# Mutations in a nanobody directed at a bacterial RelE family toxin-antitoxin protein

Target, a RelE family protein: MNKDYEIHYLPLFQDDLMKTVYYISNILENPDAALKLVDDVEKVILKRSQNPLSFEPFRSKHKRKHSYYRIYIRNYVIFYVVIGNVMEVRRFLYNKRDISEYL

Starting nanobody (VHH): QVQLQESGGGLVQAGGSLRLSCAASGFIFSLADIGWYRQAPGKEREFVAAIFVIGVIIYADSVKGRFTISRDNAKNTVYLQMNSLKPEDTAVYYCAARLLVGGSYLLYWGQGTQVTVSS

The predicted pose of the binder on its target:
């Protein structure tokens, strides 16, 4: 399977990420660090899209229609699912919270 | 093959507005992060604003609340709406596009458009 998956970003993921970016850029007044974070997030998502099913699914206490997968980056975790040829990026969460409530 | 062409610069009085456009060709526009940078005479190029593929927008502190970046995928164009212009906004404004290919960013620059803000 050589074809890249299509990457779709849910609005909730975009909202999650934007809150962190806004905090770094506007509250901490560090737009360079915010730019670096976004660069790194884009890189890890694109890299995972090459083979998004090769990794162990996240084992959730809740039954889900689709298996969730994880990408760890710094103190964050990105959750995605795969639906056909689409890698659907769903959440960007701080790694130390109870993630079950947000999935 | 990649081309970025800025337009919309000019002379404007302080407090005025300008809208810059960056028309892009030679790459898949929807897959690129697009940003605006500026360079005043004798100074280093500085970041102004960026709009990312993943939907995030970032502004430099000096322009927050005054400048707005937007994109029109149908026209392969990014805009920078500049309001409440100040003399310190005088610079050549550059459009830049970034594509992530094989784990590395490829970076492309436009030729620039002059913005001059008079008192």
């Amino acid at each position: 399977m050589n074809k890249d998956y299509e990457i779709h970003y849910l609005p909730l993921f975009q909202d999650d990420l934007m809150k962190t970016v806004y905090y770094i850029s506007n509250i901490l007044e560090n737009p360079d660090a915010a730019l670096k974070l976004v660069d790194d997030v884009e890189k890890v998502i694109l890299k995972r899209s090459q083979n998004p099913l090769s990794f162990e699914p996240f084992r959730s206490k809740h039954k889900r229609k689709h298996s969730y997968y994880r990408i760890y980056i710094r103190n964050y975790v990105i959750f995605y699912v795969v639906i056909g040829n689409v890698m659907e990026v769903r959440r960007f969460l701080y790694n130390k919270r109870d993630i079950s409530e947000y999935l | 093959q990649v081309q970025l062409q800025e337009s919309g610069g000019g002379l404007v009085q302080a407090g005025g507005s300008l809208r810059l456009s960056c028309a892009a060709s030679g790459f898949i526009f929807s897959l690129a992060d697009i940003g605006w940078y500026r360079q005043a005479p004798g100074k280093e190029r500085e970041f102004v604003a960026a709009i990312f593929v993943i939907g995030v927008i970032i502004y430099a502190d000096s322009v927050k609340g005054r400048f707005t970046i937007s994109r029109d995928n149908a026209k392969n164009t990014v805009y920078l709406q500049m309001n409440s212009l100040k003399p310190e906004d005088t610079a050549v404004y550059y459009c830049a596009a970034r594509l992530l290919v094989g784990g590395s960013y490829l970076l492309y620059w436009g030729q620039g458009t002059q913005v001059t803000v008079s008192s």

The site was a mostly helical face of the target, where a hydrophobic patch (Tyr9, Phe13, Leu17, Met18, Val21, Pro31, Ala34, Leu35, Val38, Val41) adjoined acidic Asp39 and Glu42, with Lys43 and Leu46 beyond them. The binder's CDR2 loop lay over the patch, and CDR3 met the charged end. Residues are numbered sequentially along each chain.

All structures and binding effects were computed, and confirming them would take experiments. Each mutant was compared with its parent sequence, the best design up to that point.

(1) With Ile54Asn+Leu100Asp in place, the binder was predicted to bind far more loosely. In the parent, Ile54 lay against target Tyr9, Leu17, Val38 and Glu42, and Leu100 against target Leu46. The mutant could not be placed reliably. Both mutations put polar groups against largely nonpolar surface, a likely penalty, but their shares could not be separated.

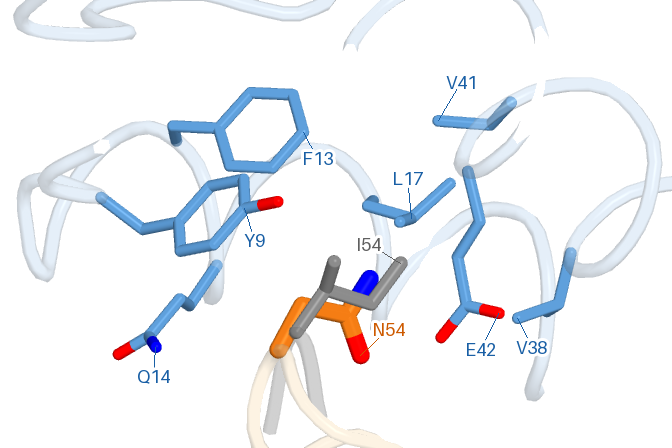
Ile54Asn is laid onto the parent's pose, with the old side chain gray, the new one orange, and target residues including Tyr9, Leu17 and Val38 blue. Dashes in these pictures mark polar contacts in a single prediction; some don't hold up in repeat predictions, and the text doesn't count them.

(2) Ile54Gly was expected to weaken binding greatly, and no dependable model of the complex emerged. Glycine has no side chain to fill the space between target Tyr9, Leu17 and Val38, and it makes loops more flexible. This single mutation suggested that the interface depended on hydrophobic bulk at binder position 54.

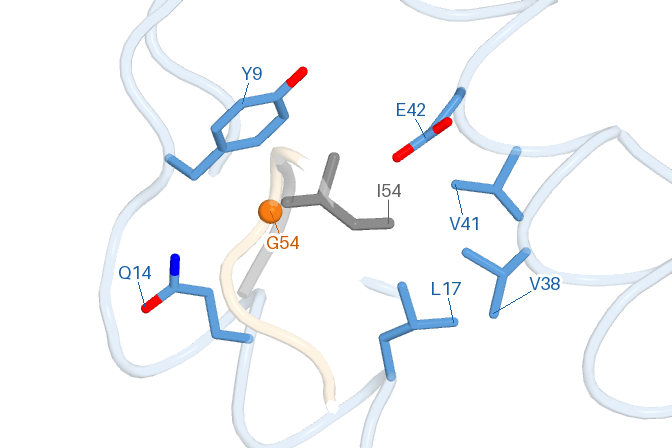
Ile54Gly is overlaid on the parent's pose beside target Tyr9, Leu17 and Val38.

(3) Our calculations indicated that Ile54Met+Tyr105Lys favored complex formation. Binder Met54 kept the isoleucine's packing partners and also reached target Phe13 and Val41, although a backbone hydrogen bond to Gln14 was absent. Binder position 105 exchanged its contacts with target Glu42 and Lys43 for a salt bridge to Asp39. Either mutation could have supplied the gain, and both were carried forward.

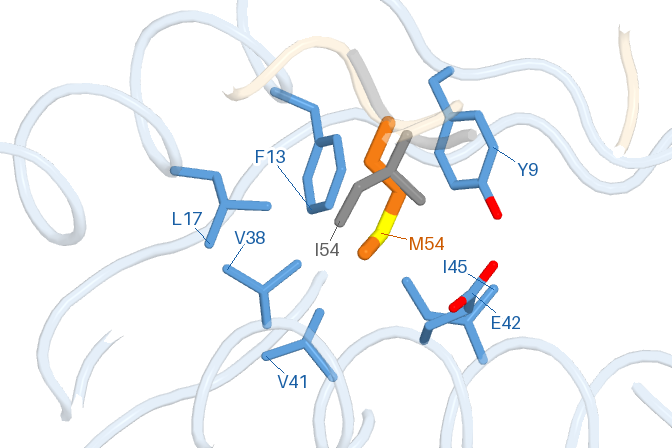
Ile54Met is shown among target Tyr9, Phe13, Leu17, Val38 and Val41.

(4) For predicted binding, Leu100Tyr+Lys105Tyr was beneficial. Binder Tyr100 rested on target Leu46, as the leucine had. The restored Tyr105 gave up the salt bridge, but hydrogen-bonded to target Glu42 and lay along Glu42, Lys43 and Leu46. Together the rings may have covered this end of the helix more fully. The mutant became the parent sequence.

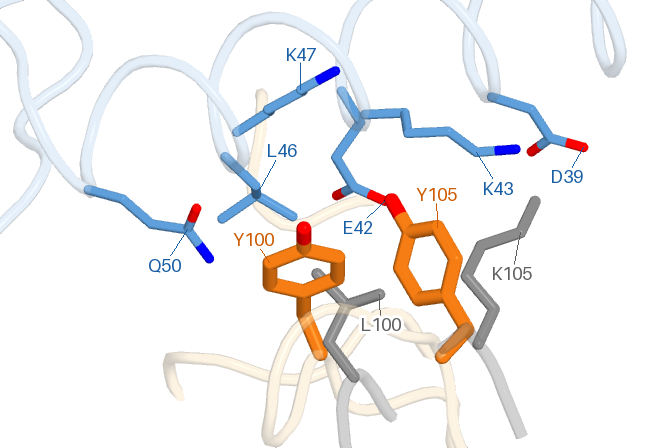
Leu100Tyr+Lys105Tyr is shown with target Asp39, Glu42, Lys43 and Leu46.

(5) Once Val53Leu+Val56Met was introduced, modelled binding was far looser. Binder Leu53 lost the valine's contact with target Tyr9 and only grazed Glu42. Binder Met56 kept target Leu17, Met18 and Val38 and added Gln14, but binder Ile58 came away from target Pro31. The longer side chains may have unseated CDR2.

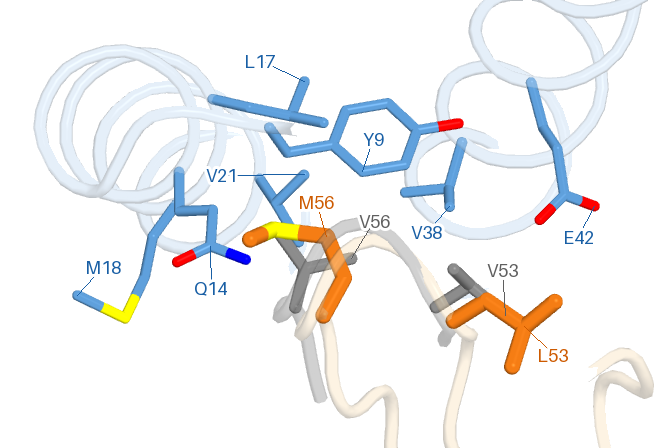
Val53Leu+Val56Met appears with target Tyr9, Gln14, Leu17, Met18 and Glu42.

(6) Met54Phe+Ile58Met was expected to weaken binding severely. In the parent, Met54 occupied the pocket lined by target Phe13 and Val41, while Ile58 covered target Val21, Pro31, Ala34 and Leu35. The mutant had no reliable binding geometry. Both replacements were hydrophobic, so shape probably mattered at one or both positions.

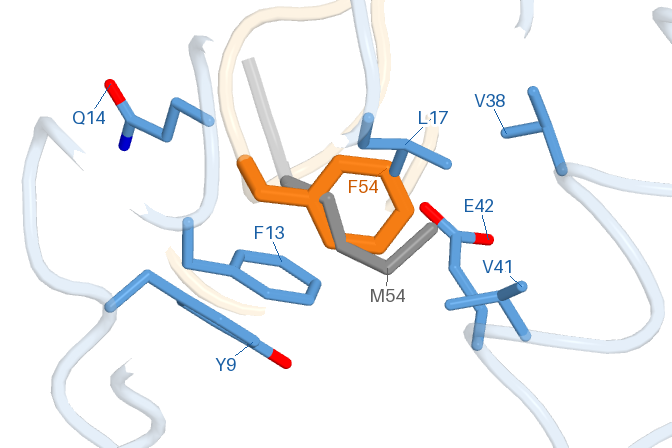
Met54Phe is drawn with target Tyr9, Phe13, Leu17 and Val41.

(7) The calculations indicated that Phe52Leu+Tyr100Leu strongly disfavored complex formation. Binder Phe52 had rested on target Leu35 and Val38, and binder Tyr100 on target Leu46, but the new contacts could not be established. Earlier parents had accommodated Leu100, which cast suspicion on Phe52Leu or on the combination.

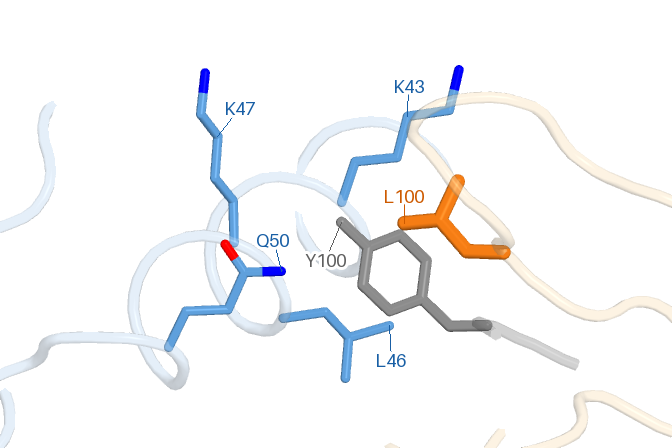
Tyr100Leu is shown near target Lys43, Leu46, Lys47 and Gln50.

(8) In terms of computed binding, Ile57Trp was beneficial. Binder Ile57 had made no consistent contact, whereas the larger indole reached target Met18, plausibly burying more of the hydrophobic patch. The gain came despite the loss of a backbone hydrogen bond between binder Met54 and target Gln14, which had re-formed in the parent. Trp57 was carried forward.

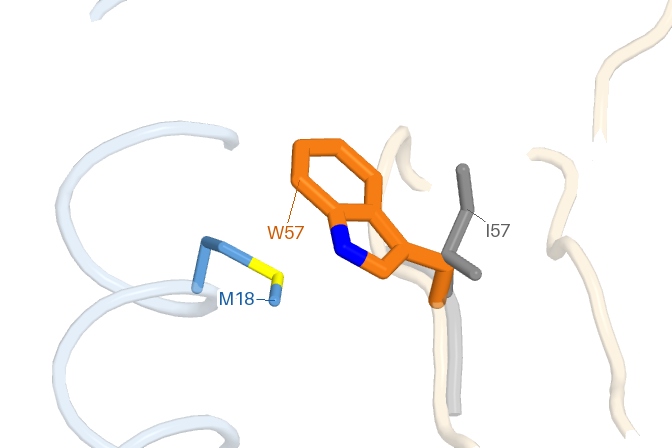
Ile57Trp is shown beside target Met18.

(9) With Phe52Ser, the binder was predicted to hold the target more loosely. The ring had covered target Leu35 and Val38, whereas serine scarcely reached Val38. Binder Ile58 picked up a contact with target Val38, but this apparently did not replace the lost packing.

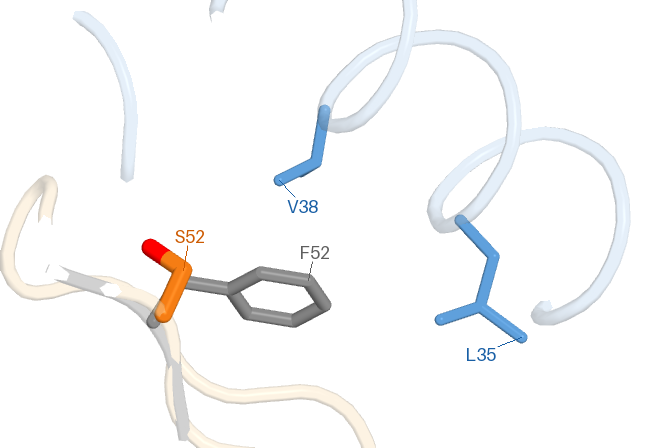
Phe52Ser is drawn with target Leu35 and Val38.

(10) Asp33Tyr+Gly55Glu was expected to weaken binding sharply. In the parent, CDR1 Asp33 sat near the like charge of target Glu42, and binder Gly55 just brushed target Gln14. Any relief of repulsion may have been outweighed by crowding or by the loss of glycine's backbone freedom. With no trustworthy model of the mutant complex, the cause remained open.

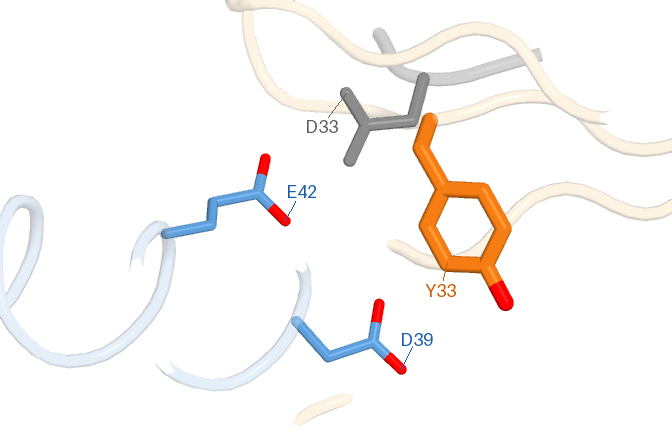
Asp33Tyr appears with target Asp39 and Glu42.

(11) Our calculations indicated that Met54Val+Tyr105Phe was roughly neutral toward complex formation. Binder Val54 retained target Tyr9, Phe13, Leu17 and Glu42 but lost Val38 and Val41. Binder Phe105 stayed on target Lys43 and Leu46 without the hydrogen bond to Glu42. A smaller aliphatic residue and a plain ring thus seemed adequate together. The parent sequence was retained.

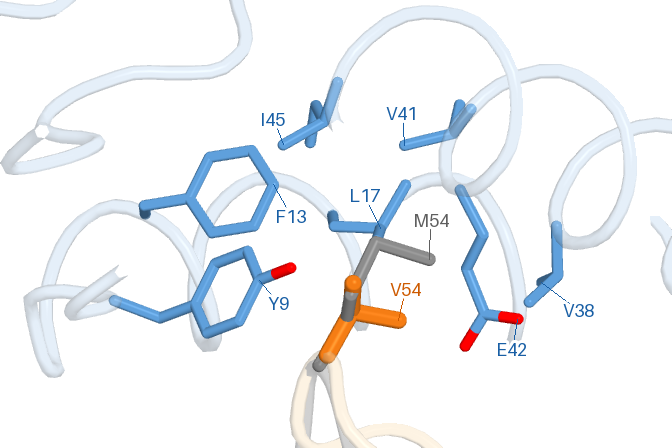
Met54Val is shown among target Tyr9, Phe13, Leu17, Val38 and Val41.

(12) As far as predicted binding went, Met54Ile+Ile58Leu was detrimental. Binder Ile54 regained the backbone hydrogen bond to target Gln14 but no longer reached Phe13 or Val41. Binder Leu58 lost target Pro31, and binder Tyr105 ceased to pack against target Glu42. Thinner packing was a plausible cause, though neither mutation was isolated.

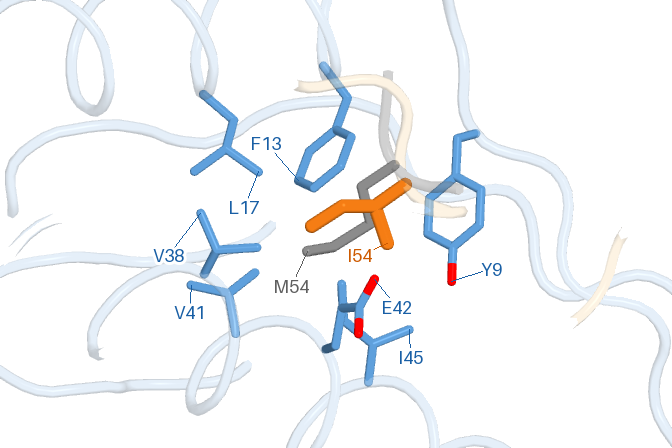
Met54Ile is drawn with target Tyr9, Phe13, Val41 and Glu42.

(13) Once Tyr59Arg was introduced, the modelled binder bound more loosely. Both residues only skimmed the target, tyrosine at Ser25 and Pro31 and arginine at Asn26 and Pro31. The effect may have been indirect, because binder framework Lys64 lost its hydrogen bonds to target Ser25 and bonded to the Asn26 backbone instead.

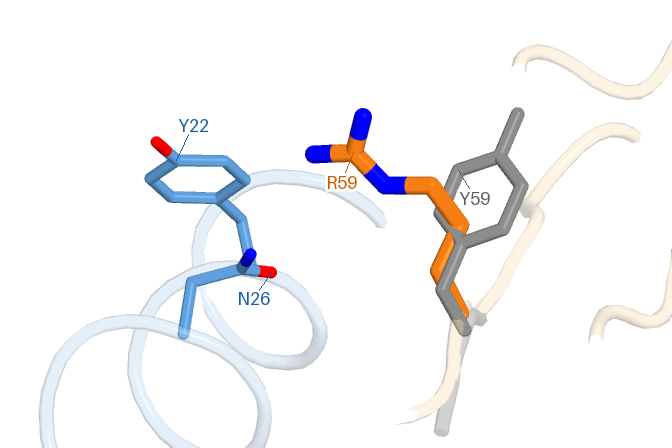
Tyr59Arg is shown with target Tyr22 and Asn26.

(14) Val53Ile+Arg98Pro was expected to weaken binding. Binder Ile53 kept target Tyr9 and added Glu42, but proline removed the salt bridges from binder Arg98 to target Asp39 and Glu42. Binder Tyr100 also left target Leu46, and binder Tyr105 and Lys64 lost hydrogen bonds to target Glu42 and Ser25, respectively. Lost charge pairing and a distorted CDR3 seemed the likeliest explanation, although Ile53 could have contributed.

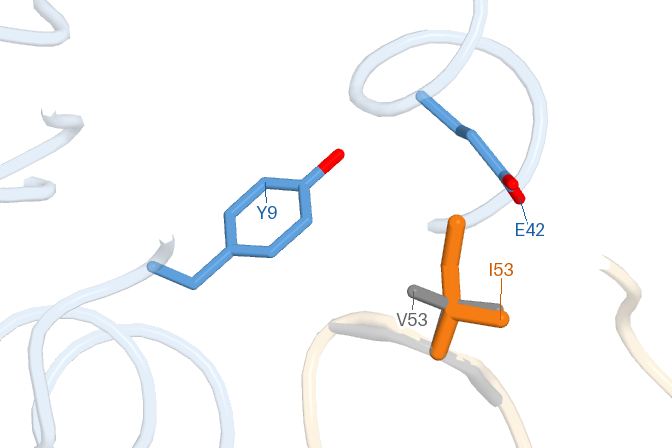
Val53Ile appears beside target Tyr9 and Glu42.

(15) By our calculations, Met54Val+Trp57Thr strongly disfavored the complex. Binder Val54 again lost target Val38 and Val41, and binder Thr57 hardly met target Met18. Binder Phe47 left target Leu35, and binder Ile58 left target Pro31 and Ala34. New backbone hydrogen bonds to target Gln14 and Glu42 evidently did not compensate. Because Val54 had been tolerated in mutant 11, Trp57Thr or the pairing was the more probable cause.

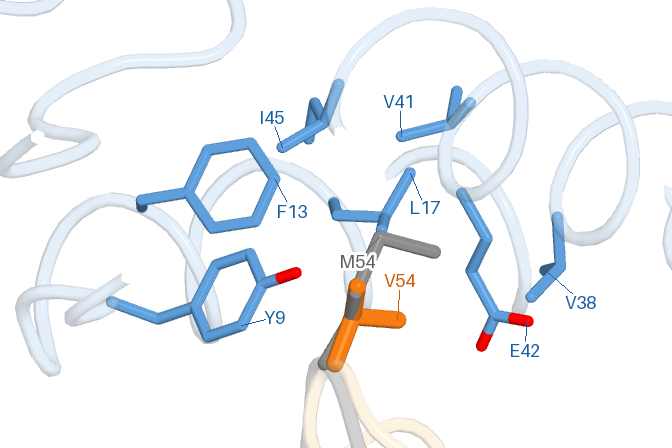
Met54Val is drawn with target Tyr9, Phe13, Leu17 and Glu42.

(16) For computed binding, Asp33Asn+Val56Ile was detrimental. The local changes looked favorable: binder Asn33 replaced a like-charge approach to target Glu42 with a hydrogen bond, and binder Ile56 added target Gln14 to the valine's contacts. However, binder Ile58 lost target Pro31, Ala34 and Leu35, which may have outweighed these and other new contacts. As in mutant 5, a larger residue at binder position 56 coincided with poorer packing at 58.

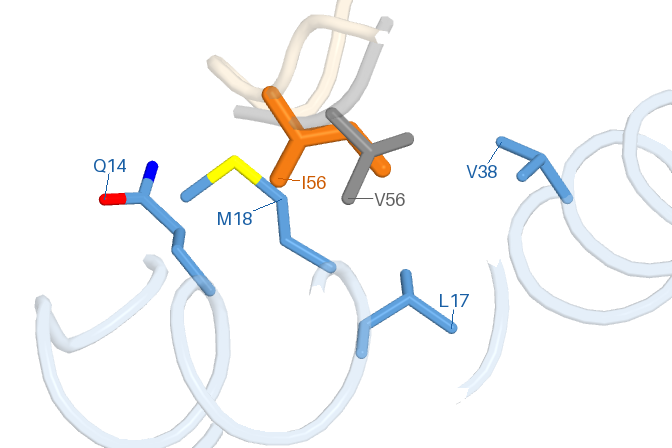
Val56Ile is shown with target Gln14, Leu17, Met18 and Val38.

(17) With Ile58Asp+Tyr105Gly, the binder was predicted to bind far more loosely, and its position on the target was uncertain. Aspartate put a charge where isoleucine had met nonpolar target Val21, Pro31, Ala34 and Leu35. Glycine removed the ring that had lain along target Glu42, Lys43 and Leu46. Either could have been costly.

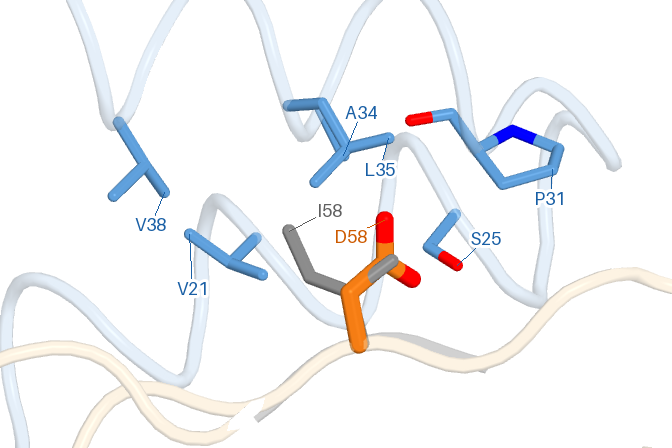
Ile58Asp is laid onto the parent's pose near target Val21, Pro31, Ala34 and Leu35.

The best design overall was mutant 8, which differed from the start by Ile54Met+Ile57Trp+Leu100Tyr. It was predicted to bind far better than the starting nanobody, and its interface was modelled with confidence.

Final sequence: QVQLQESGGGLVQAGGSLRLSCAASGFIFSLADIGWYRQAPGKEREFVAAIFVMGVWIYADSVKGRFTISRDNAKNTVYLQMNSLKPEDTAVYYCAARLYVGGSYLLYWGQGTQVTVSS

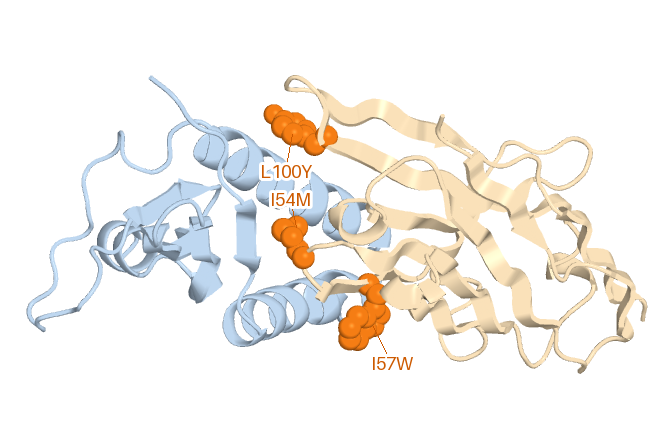
The final complex is shown with the target pale blue, the binder pale orange, and side chains that differ from the start as orange spheres.

The predictions favored a binder with a closely fitted hydrophobic CDR2. Position 54 called for an aliphatic side chain, with methionine reaching target Phe13 and Val41 and valine tolerated in one pairing. Binder Phe52 over target Leu35 and Val38, and binder Trp57 on target Met18, were each supported by a single mutation. Paired mutations pointed less directly to valines at binder positions 53 and 56 and isoleucine at 58.

Around this core, the preferred binder used Arg98 to pair with target Asp39 and Glu42, aromatic rings at 100 and 105 to cover target Leu46 and Lys43, and Tyr59 and Lys64 beside target Ser25. The models argued against glycine at binder position 54, polar or charged residues facing the hydrophobic patch, and arginine at 59. More tentatively, they disfavored proline at 98 and extra bulk at positions 53 to 56.